# Side-chain swaps in a minibinder against an Amycolatopsis DUF3558 protein

The target is a DUF3558 domain-containing protein from Amycolatopsis, possibly a single domain of it.

Target sequence: MDIPIDLARFKQAPCSGLTDAQAQELVGPTVESKARPNGDAGPGCGWSPPAAARPLVYVVFGGQTNRGLTAVYEAKGKAYKFVEPLASVDDYPLVAFGAEDERATKGHCLVAVGTSNSEVISIGLEQSEANIGKKDPCDTAREVAIRVLATVRGAN

Starting binder sequence: MEERVRRAIEAARSQARLLGLSLEELDRRIARAVERYERNPSEEGLKEIARELAKGNFFLGIVFLFALGMDFRELR

The predicted pose of the binder on its target:
């Protein structure tokens, strides 16, 4: 990728990584967000309906890595039986991964977005129950990445 | 311990490396839950491991649960 993204603002306010309109589009009109900044972890935010687990959009800002997304590919066949590159977003590379391929069976997808040589945004996606087996959750996770990247790049 | 569970812990550990998190701290955080699970395997024991992972980084809990085919709602 040619243009690193500065995530400092979003590390302090991770739920600002999607606008209210973007979150409603991805999750539904009742979506609520919850920030989870705990531990020595990168800050993250989850978006879901108020009383339900699904659909879930979870985003972590600023995971540090010396090897970018290469570490995900190196785990293929070891920790991750499922590793699949996705179409890049504005030349930022994306990779879907998981211990197992649960797209059709559970509507699950995990995605890492390379935002610089040393930093990633991580995305966890659970489809609604109605969309399991009908919509690829990794396509939905890529739609999350598009909107997060638009927000962080246009950030203010 | 079952191969699927071992793989799920390794998935969380690999993600911790990607996110720049301390593997030593991760291992320490889950140690009691892992020992308890090894003595008496149960679904509730798996949820306990997931909750301990999530205390350090909520995404690690998600990675672990997904590796076992379980949903986000198991994290409270």
């Amino acid at each position: 990728m040619d243009i690193p993204i500065d995530l400092a603002r979003f590390k302090q306010a991770p739920c600002s990584g999607l606008t209210d309109a973007q979150a409603q589009e991805l999750v539904g009109p009742t979506v609520e967000s919850k920030a989870r900044p705990n531990g020595d972890a990168g800050p993250g935010c989850g978006w879901s309906p108020p009383a339900a687990a699904r659909p879930l959009v979870y985003v972590v800002f600023g995971g540090q890595t010396n090897r970018g997304l290469t570490a995900v590919y190196e785990a293929k066949g070891k920790a991750y039986k499922f590793v699949e590159p996705l179409a890049s977003v504005d030349d930022y590379p994306l990779v879907a991964f998981g211990a197992e391929d649960e797209r059709a069976t559970k509507g699950h997808c995990l995605v890492a977005v390379g935002t610089s040589n040393s930093e990633v945004i991580s995305i966890g996606l659970e489809q609604s129950e109605a969309n399991i087996g009908k919509k690829d959750p990794c396509d939905t996770a890529r739609e999350v990445a598009i909107r997060v990247l638009a927000t962080v790049r246009g950030a203010n | 311990m079952e191969e699927r569970v071992r793989r799920a812990i390794e998935a969380a550990r690999s993600q911790a490396r990607l996110l720049g998190l301390s593997l030593e701290e991760l291992d320490r955080r889950i140690a009691r839950a892992v020992e308890r699970y090894e003595r008496n395997p149960s679904e509730e024991g798996l949820k306990e491991i997931a909750r301990e992972l999530a205390k350090g980084n909520f995404f690690l809990g998600i990675v672990f649960l997904f590796a076992l085919g379980m949903d986000f709602r198991e994290l409270r």

All structures and binding effects described here are computed predictions, and none has been measured.

## 1. Q15V

The first mutant carries Q15V in the binder's first helix, where glutamine hydrogen-bonds to target Y80 and rests against target F97. The swap is predicted to be very damaging, and the starting design remains the incumbent.

The mutant cannot be placed reliably on the target. Valine is short and its side chain cannot hydrogen-bond, so it probably fails to link these aromatic residues.

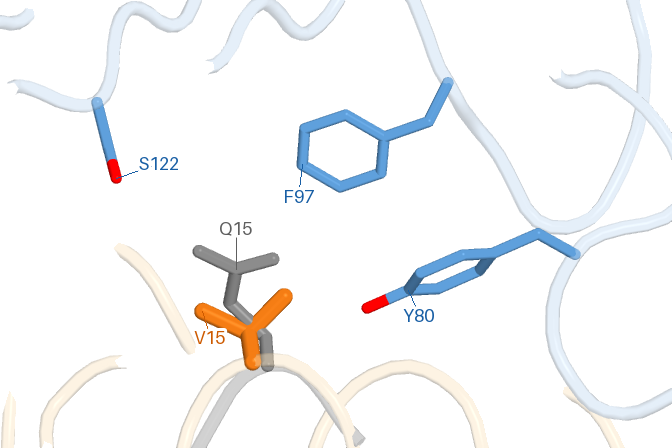
Q15V overlaid on the earlier pose near target Y80, F97 and S122, with the old side chain gray, the new one orange and target residues blue. Here and below, any dashes link polar atoms that lie close in one sampled model; the description keeps to bonds found in a majority of the models.

## 2. L19I

Further along that helix, binder L19 lies against target G63. With L19I, the modelled interaction gets much weaker.

No dependable binding arrangement emerges. Isoleucine matches leucine in size but branches closer to the backbone, which may be awkward at a helix end pressed against a target loop.

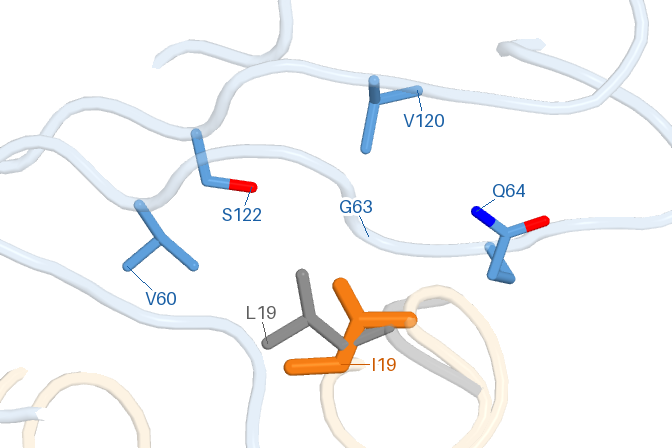
L19I overlaid on the earlier pose near target V60, G63 and Q64.

## 3. R17E

R17E reverses a charge in the first helix, where the binder's arginine only grazes target Q64. This swap is predicted to boost binding, and the mutant becomes the incumbent.

Glutamate makes faint contact with target R67, while binder R73 leaves target A53. A negative charge plausibly suits the neighborhood of R67 better than a positive one, although no salt bridge appears.

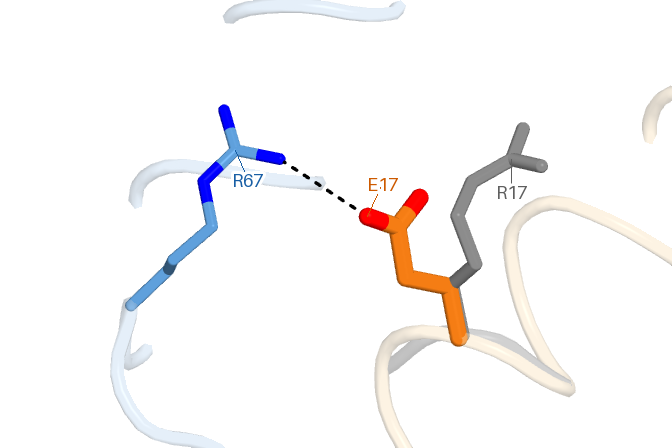
R17E beside target R67.

## 4. L18V and R76M

This mutant combines L18V and R76M. Binder L18 touches target T65, V72 and V120, while R76, at the binder's tail, brushes target K34, R36 and A52. Together the swaps are predicted to be advantageous, and both join the incumbent.

V18 nestles against target A71 and V72 and makes a backbone hydrogen bond to T65. M76 contacts target A52. Valine may fit more snugly, and methionine removes a positive charge near basic target residues, but their contributions cannot be separated.

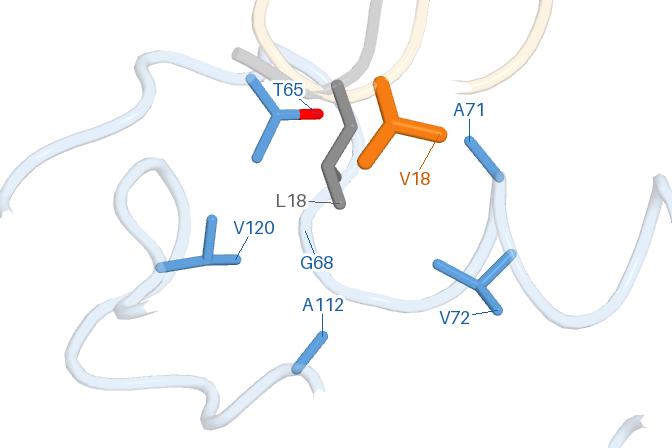
L18V among target T65, A71, V72 and V120.

## 5. F59L

In the binder's fourth helix, F59 covers target F97, L110, S122 and I123. F59L is predicted to diminish binding sharply.

Leucine reaches only target V60 and S122, and a new backbone hydrogen bond from binder M76 to target K34 does not compensate. This largely nonpolar patch of sheet seems to need the ring's breadth as well as its hydrophobicity.

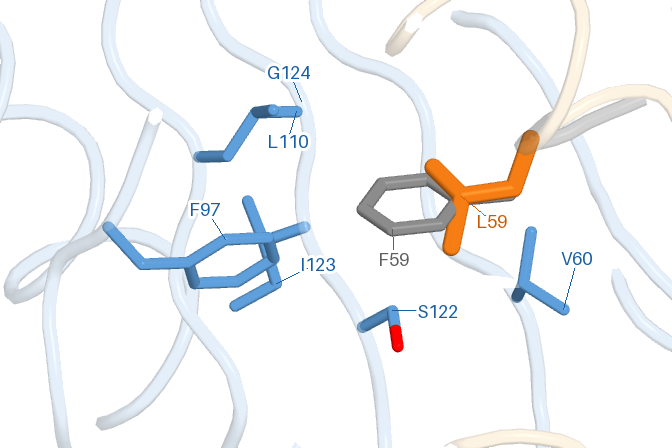
F59L with target V60, F97, L110, S122 and I123.

## 6. F72L

Binder F72, in the tail loop, sits against target L56, Y58, G124 and E126, and its backbone hydrogen-bonds to E126. The modelled interaction gets weaker with F72L.

Leucine preserves that bond and the contacts with L56 and E126, but loses Y58 and G124. The smaller side chain probably leaves the site partly empty.

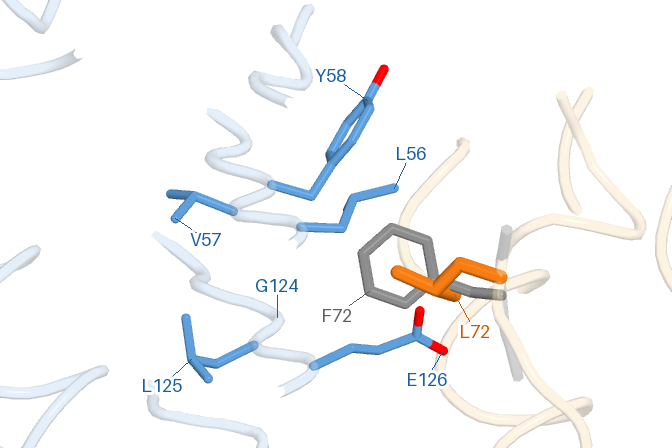
F72L with target L56, Y58, G124 and E126.

## 7. F58Y

F58Y adds a hydroxyl to a ring in the binder's fourth helix that leans on target R36 and Y58. It is predicted to be highly damaging.

The tyrosine keeps both partners and adds target A41. Elsewhere, binder G69 and D71 lose their hydrogen bonds to target E102 and H108, respectively. Accommodating the hydroxyl may shift the binder enough to loosen its tail.

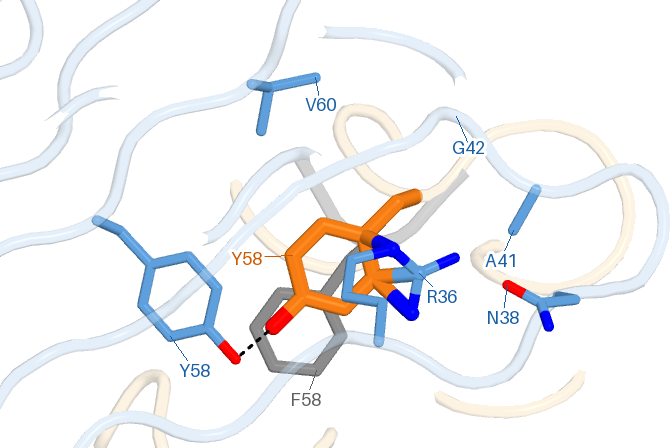
F58Y near target R36, A41 and Y58.

## 8. F58P

The next swap, F58P, replaces the same ring, which lies against target R36 and Y58. It is predicted to diminish binding, though less than tyrosine does.

Proline touches the same residues, so the contacts do not explain the loss. It may simply bury less surface. Its milder penalty suggests that a good fit matters more here than aromaticity.

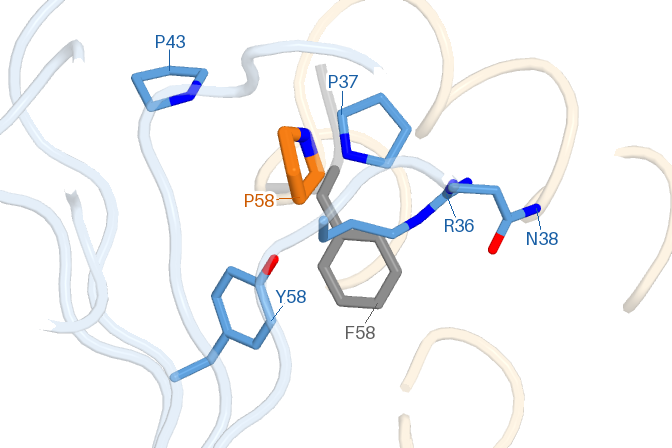
F58P near target R36, P37 and Y58.

## 9. I62M

Binder I62, a helical turn further on, also contacts target Y58. With I62M, the modelled interaction becomes far weaker.

Methionine retains Y58 and reaches target G124, and binder R29 gains a salt bridge to target D40. These additions do not account for the decline. Possibly the compact isoleucine supports the neighboring binder rings better than a flexible chain does.

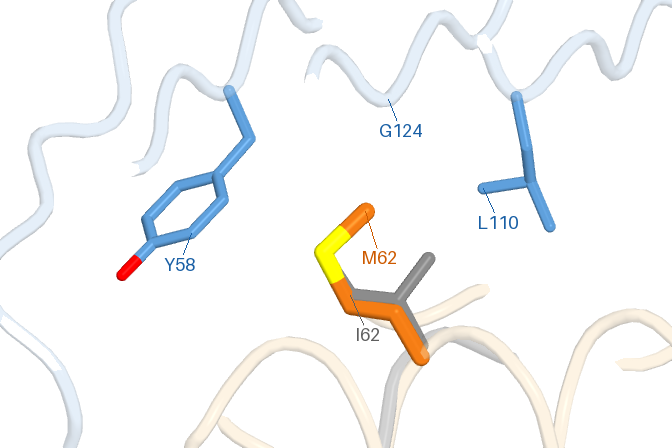
I62M with target Y58, L110 and G124.

## 10. F72Y

F72Y returns to the binder ring lodged among target L56, Y58, G124 and E126. A large drop in binding is predicted.

Tyrosine leaves those partners for target L110. Binder D71 loses its hold on target H108 and E126, and binder F58 moves from target R36 to A41. Taken with F72L, this suggests a site that a plain ring fills, with little room for a hydroxyl.

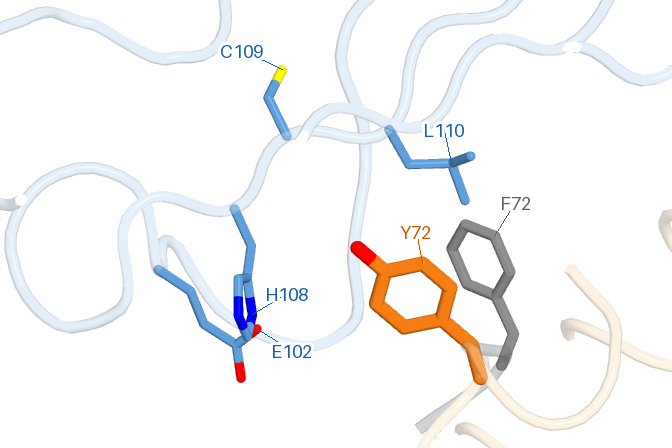
F72Y near target E102, H108 and L110, with the old binder overlaid on the new pose.

## 11. M70Q

Binder M70, in the tail loop, has only glancing contact with target H108. M70Q is predicted to be tolerated, with essentially no change, and the incumbent keeps methionine.

Glutamine skims H108 in the same way. With so little contact, side-chain polarity probably matters little here.

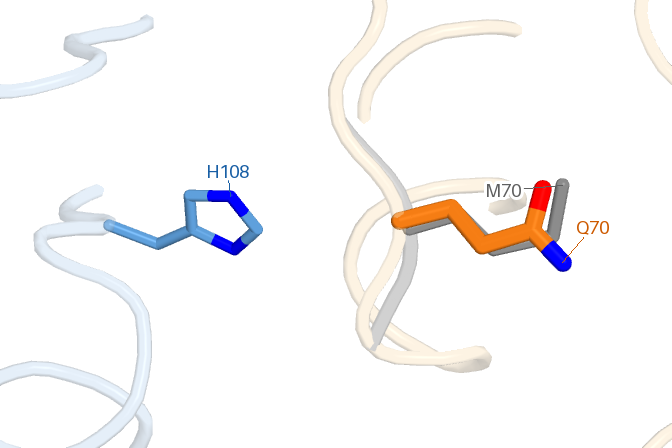
M70Q beside target H108.

## 12. V18F and M76R

This mutant pairs V18F with M76R. Binder V18 contacts target A71 and V72 and bonds through its backbone to T65, while binder M76 touches target A52. The modelled interaction gets dramatically weaker.

The binder has no convincing placement. Since the mutant differs from the third only in having phenylalanine for leucine at position 18, the ring is the likely cause, presumably being too bulky for the space beside the target's helix.

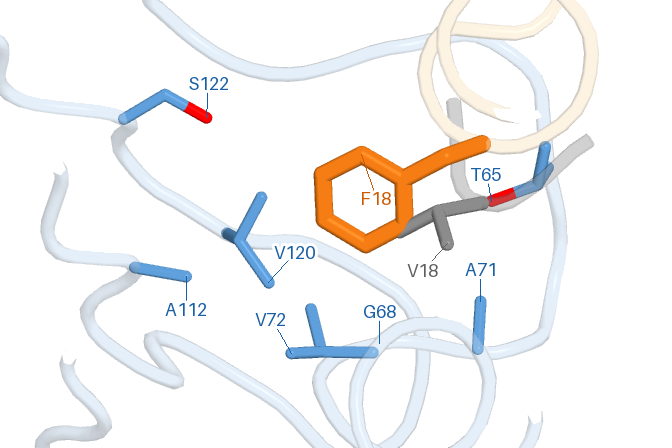
V18F among target T65, A71, V72 and V120.

## 13. R73Q

In the incumbent's tail, R73 hydrogen-bonds to the backbone of target A52. R73Q leaves predicted binding about the same and is not carried forward.

Glutamine rests against target A53 instead, and binder M76 gains a backbone hydrogen bond to target K34. The tail appears able to trade one modest contact for another.

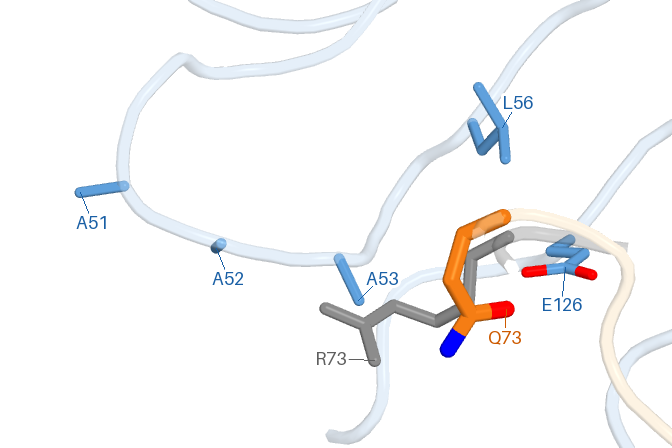
R73Q near target A51, A52 and A53.

## 14. N57D and F59E

N57D and F59E introduce two acids. Binder N57, in the loop before the fourth helix, hydrogen-bonds to the backbone of target A41, and F59 spans target F97, L110, S122 and I123. The pair is predicted to be severely damaging.

D57 touches A41 without the hydrogen bond. E59 contacts target V60 and bonds to S122 but loses the ring's other partners, and binder G69 lets go of target E102. Burying a charge on a nonpolar patch is probably costly, consistent with the ring's importance in F59L, though N57D may share the blame.

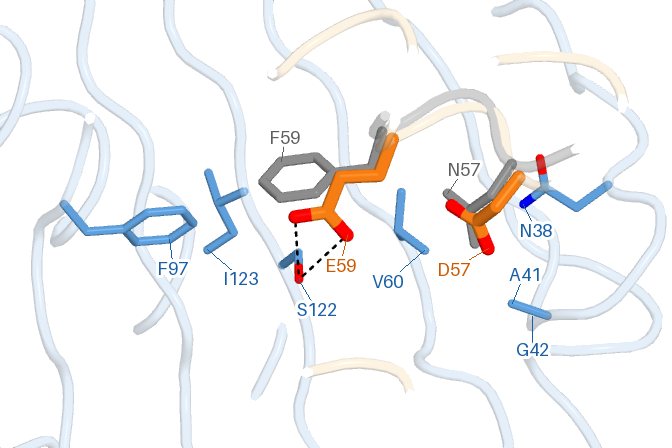
N57D and F59E near target A41, V60, F97 and S122.

## 15. S14V

Binder S14, in the first helix, touches target Y80. With S14V the modelled interaction gets stronger, and this mutant takes over as the incumbent.

Valine keeps Y80 and adds A71 and A75 on the target's helix. Binder E17 also settles against target R67 and gains a backbone hydrogen bond to T65. The methyl groups likely fill a nonpolar hollow that serine leaves open.

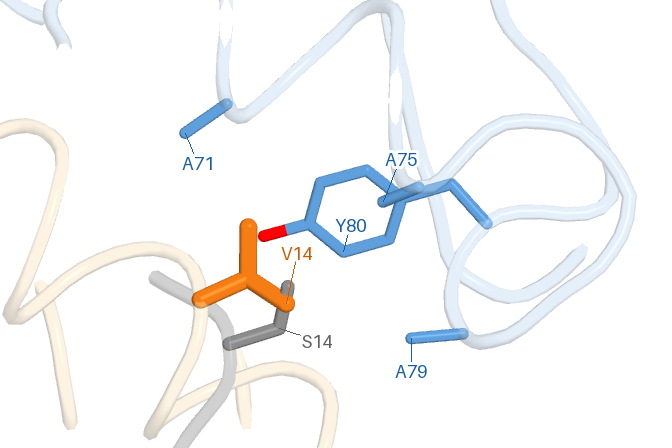
S14V with target A71, A75, A79 and Y80.

## 16. Q15N and V18A

Q15N and V18A shorten two side chains in the binder's first helix. Q15 bonds to target Y80 and touches F97, while V18 now contacts target V72 and V120. Predicted binding is greatly diminished.

The mutant's position on the target becomes uncertain. Asparagine may fall short of Y80, and alanine may leave a cavity, but neither swap is tested alone.

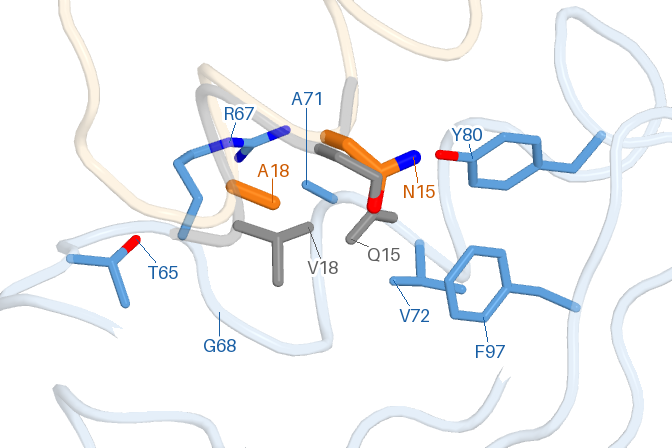
Q15N and V18A overlaid on the earlier pose near target V72, Y80 and F97.

## 17. A67Y

Binder A67, in the fourth helix, is only just in contact with target A99 and E102. A67Y is predicted to be strongly damaging.

Tyrosine presses against A99, and binder R73 gains target A53. However, binder R7 loses its salt bridge to target E100, and binder G69 and R73 lose hydrogen bonds to target E102 and A51, respectively. The ring may wedge the partners apart.

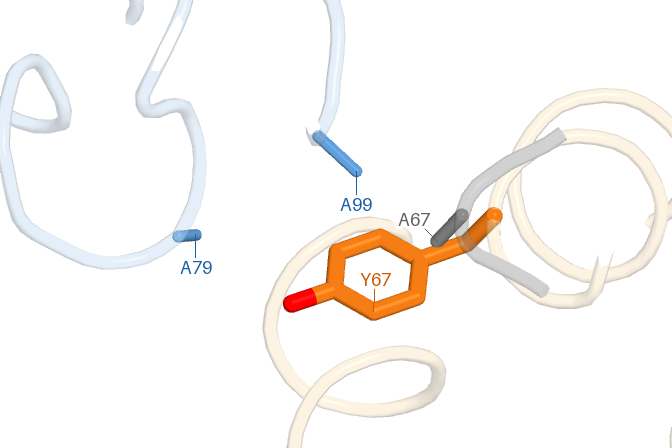
A67Y near target A79 and A99.

## 18. A54I and F66Y

This mutant carries A54I and F66Y. Binder A54, in the third helix, grazes target A41, while F66, in the fourth, lies across target H108, L110, L125 and E126. The modelled interaction gets weaker, and neither swap is kept.

I54 finds no lasting target partner. Y66 gains a hydrogen bond to E126 but loses L125. Binder V18 picks up target G68, whereas the tail loses contacts with target E102, E126 and L56. The new bond may come at the tail's expense, although either swap could be responsible.

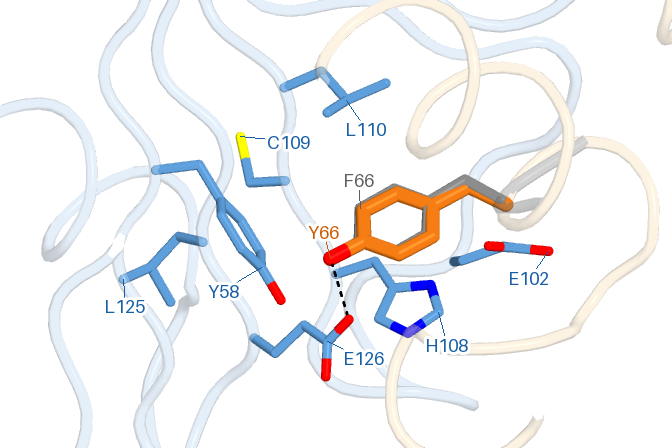
F66Y with target H108, L110, L125 and E126.

## What the target wants from a binder

The best design is mutant 15, which carries S14V, R17E, L18V and R76M and is predicted to bind far more strongly than the start.

Its sequence: MEERVRRAIEAARVQAEVLGLSLEELDRRIARAVERYERNPSEEGLKEIARELAKGNFFLGIVFLFALGMDFRELM

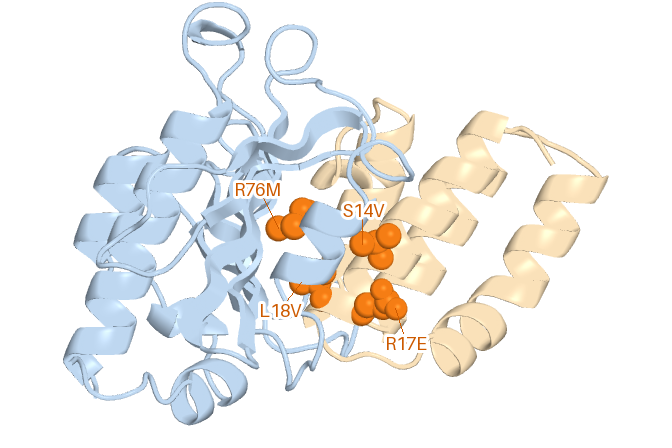
The final complex, with the target pale blue, the binder pale orange and side chains that differ from the start as orange spheres.

Along the binder's first helix, the predictions favor compact nonpolar residues facing the target's helix: valine at 14 and, in combination with M76, valine at 18. They favor glutamine at 15 to reach target Y80 and F97, leucine at 19 beside target G63, and glutamate over arginine at 17 near target R67.

Against the target's sheet, they favor phenylalanine at binder positions 58, 59 and 72, with isoleucine at 62. Phenylalanine is also retained at 66, on less direct evidence. These residues cover a surface built around target Y58, F97, L110 and G124. The binder's tail adds hydrogen bonds to target E102, H108 and E126, while binder positions 70 and 73 accept glutamine.

The predictions argue against shrinking the rings at 58, 59 or 72, adding hydroxyls at 58 or 72, putting bulky aromatics at 18 or 67, and probably burying a charge at 59. Even conservative swaps can be costly in the model, and a new local contact counts for little when the tail loses its grip.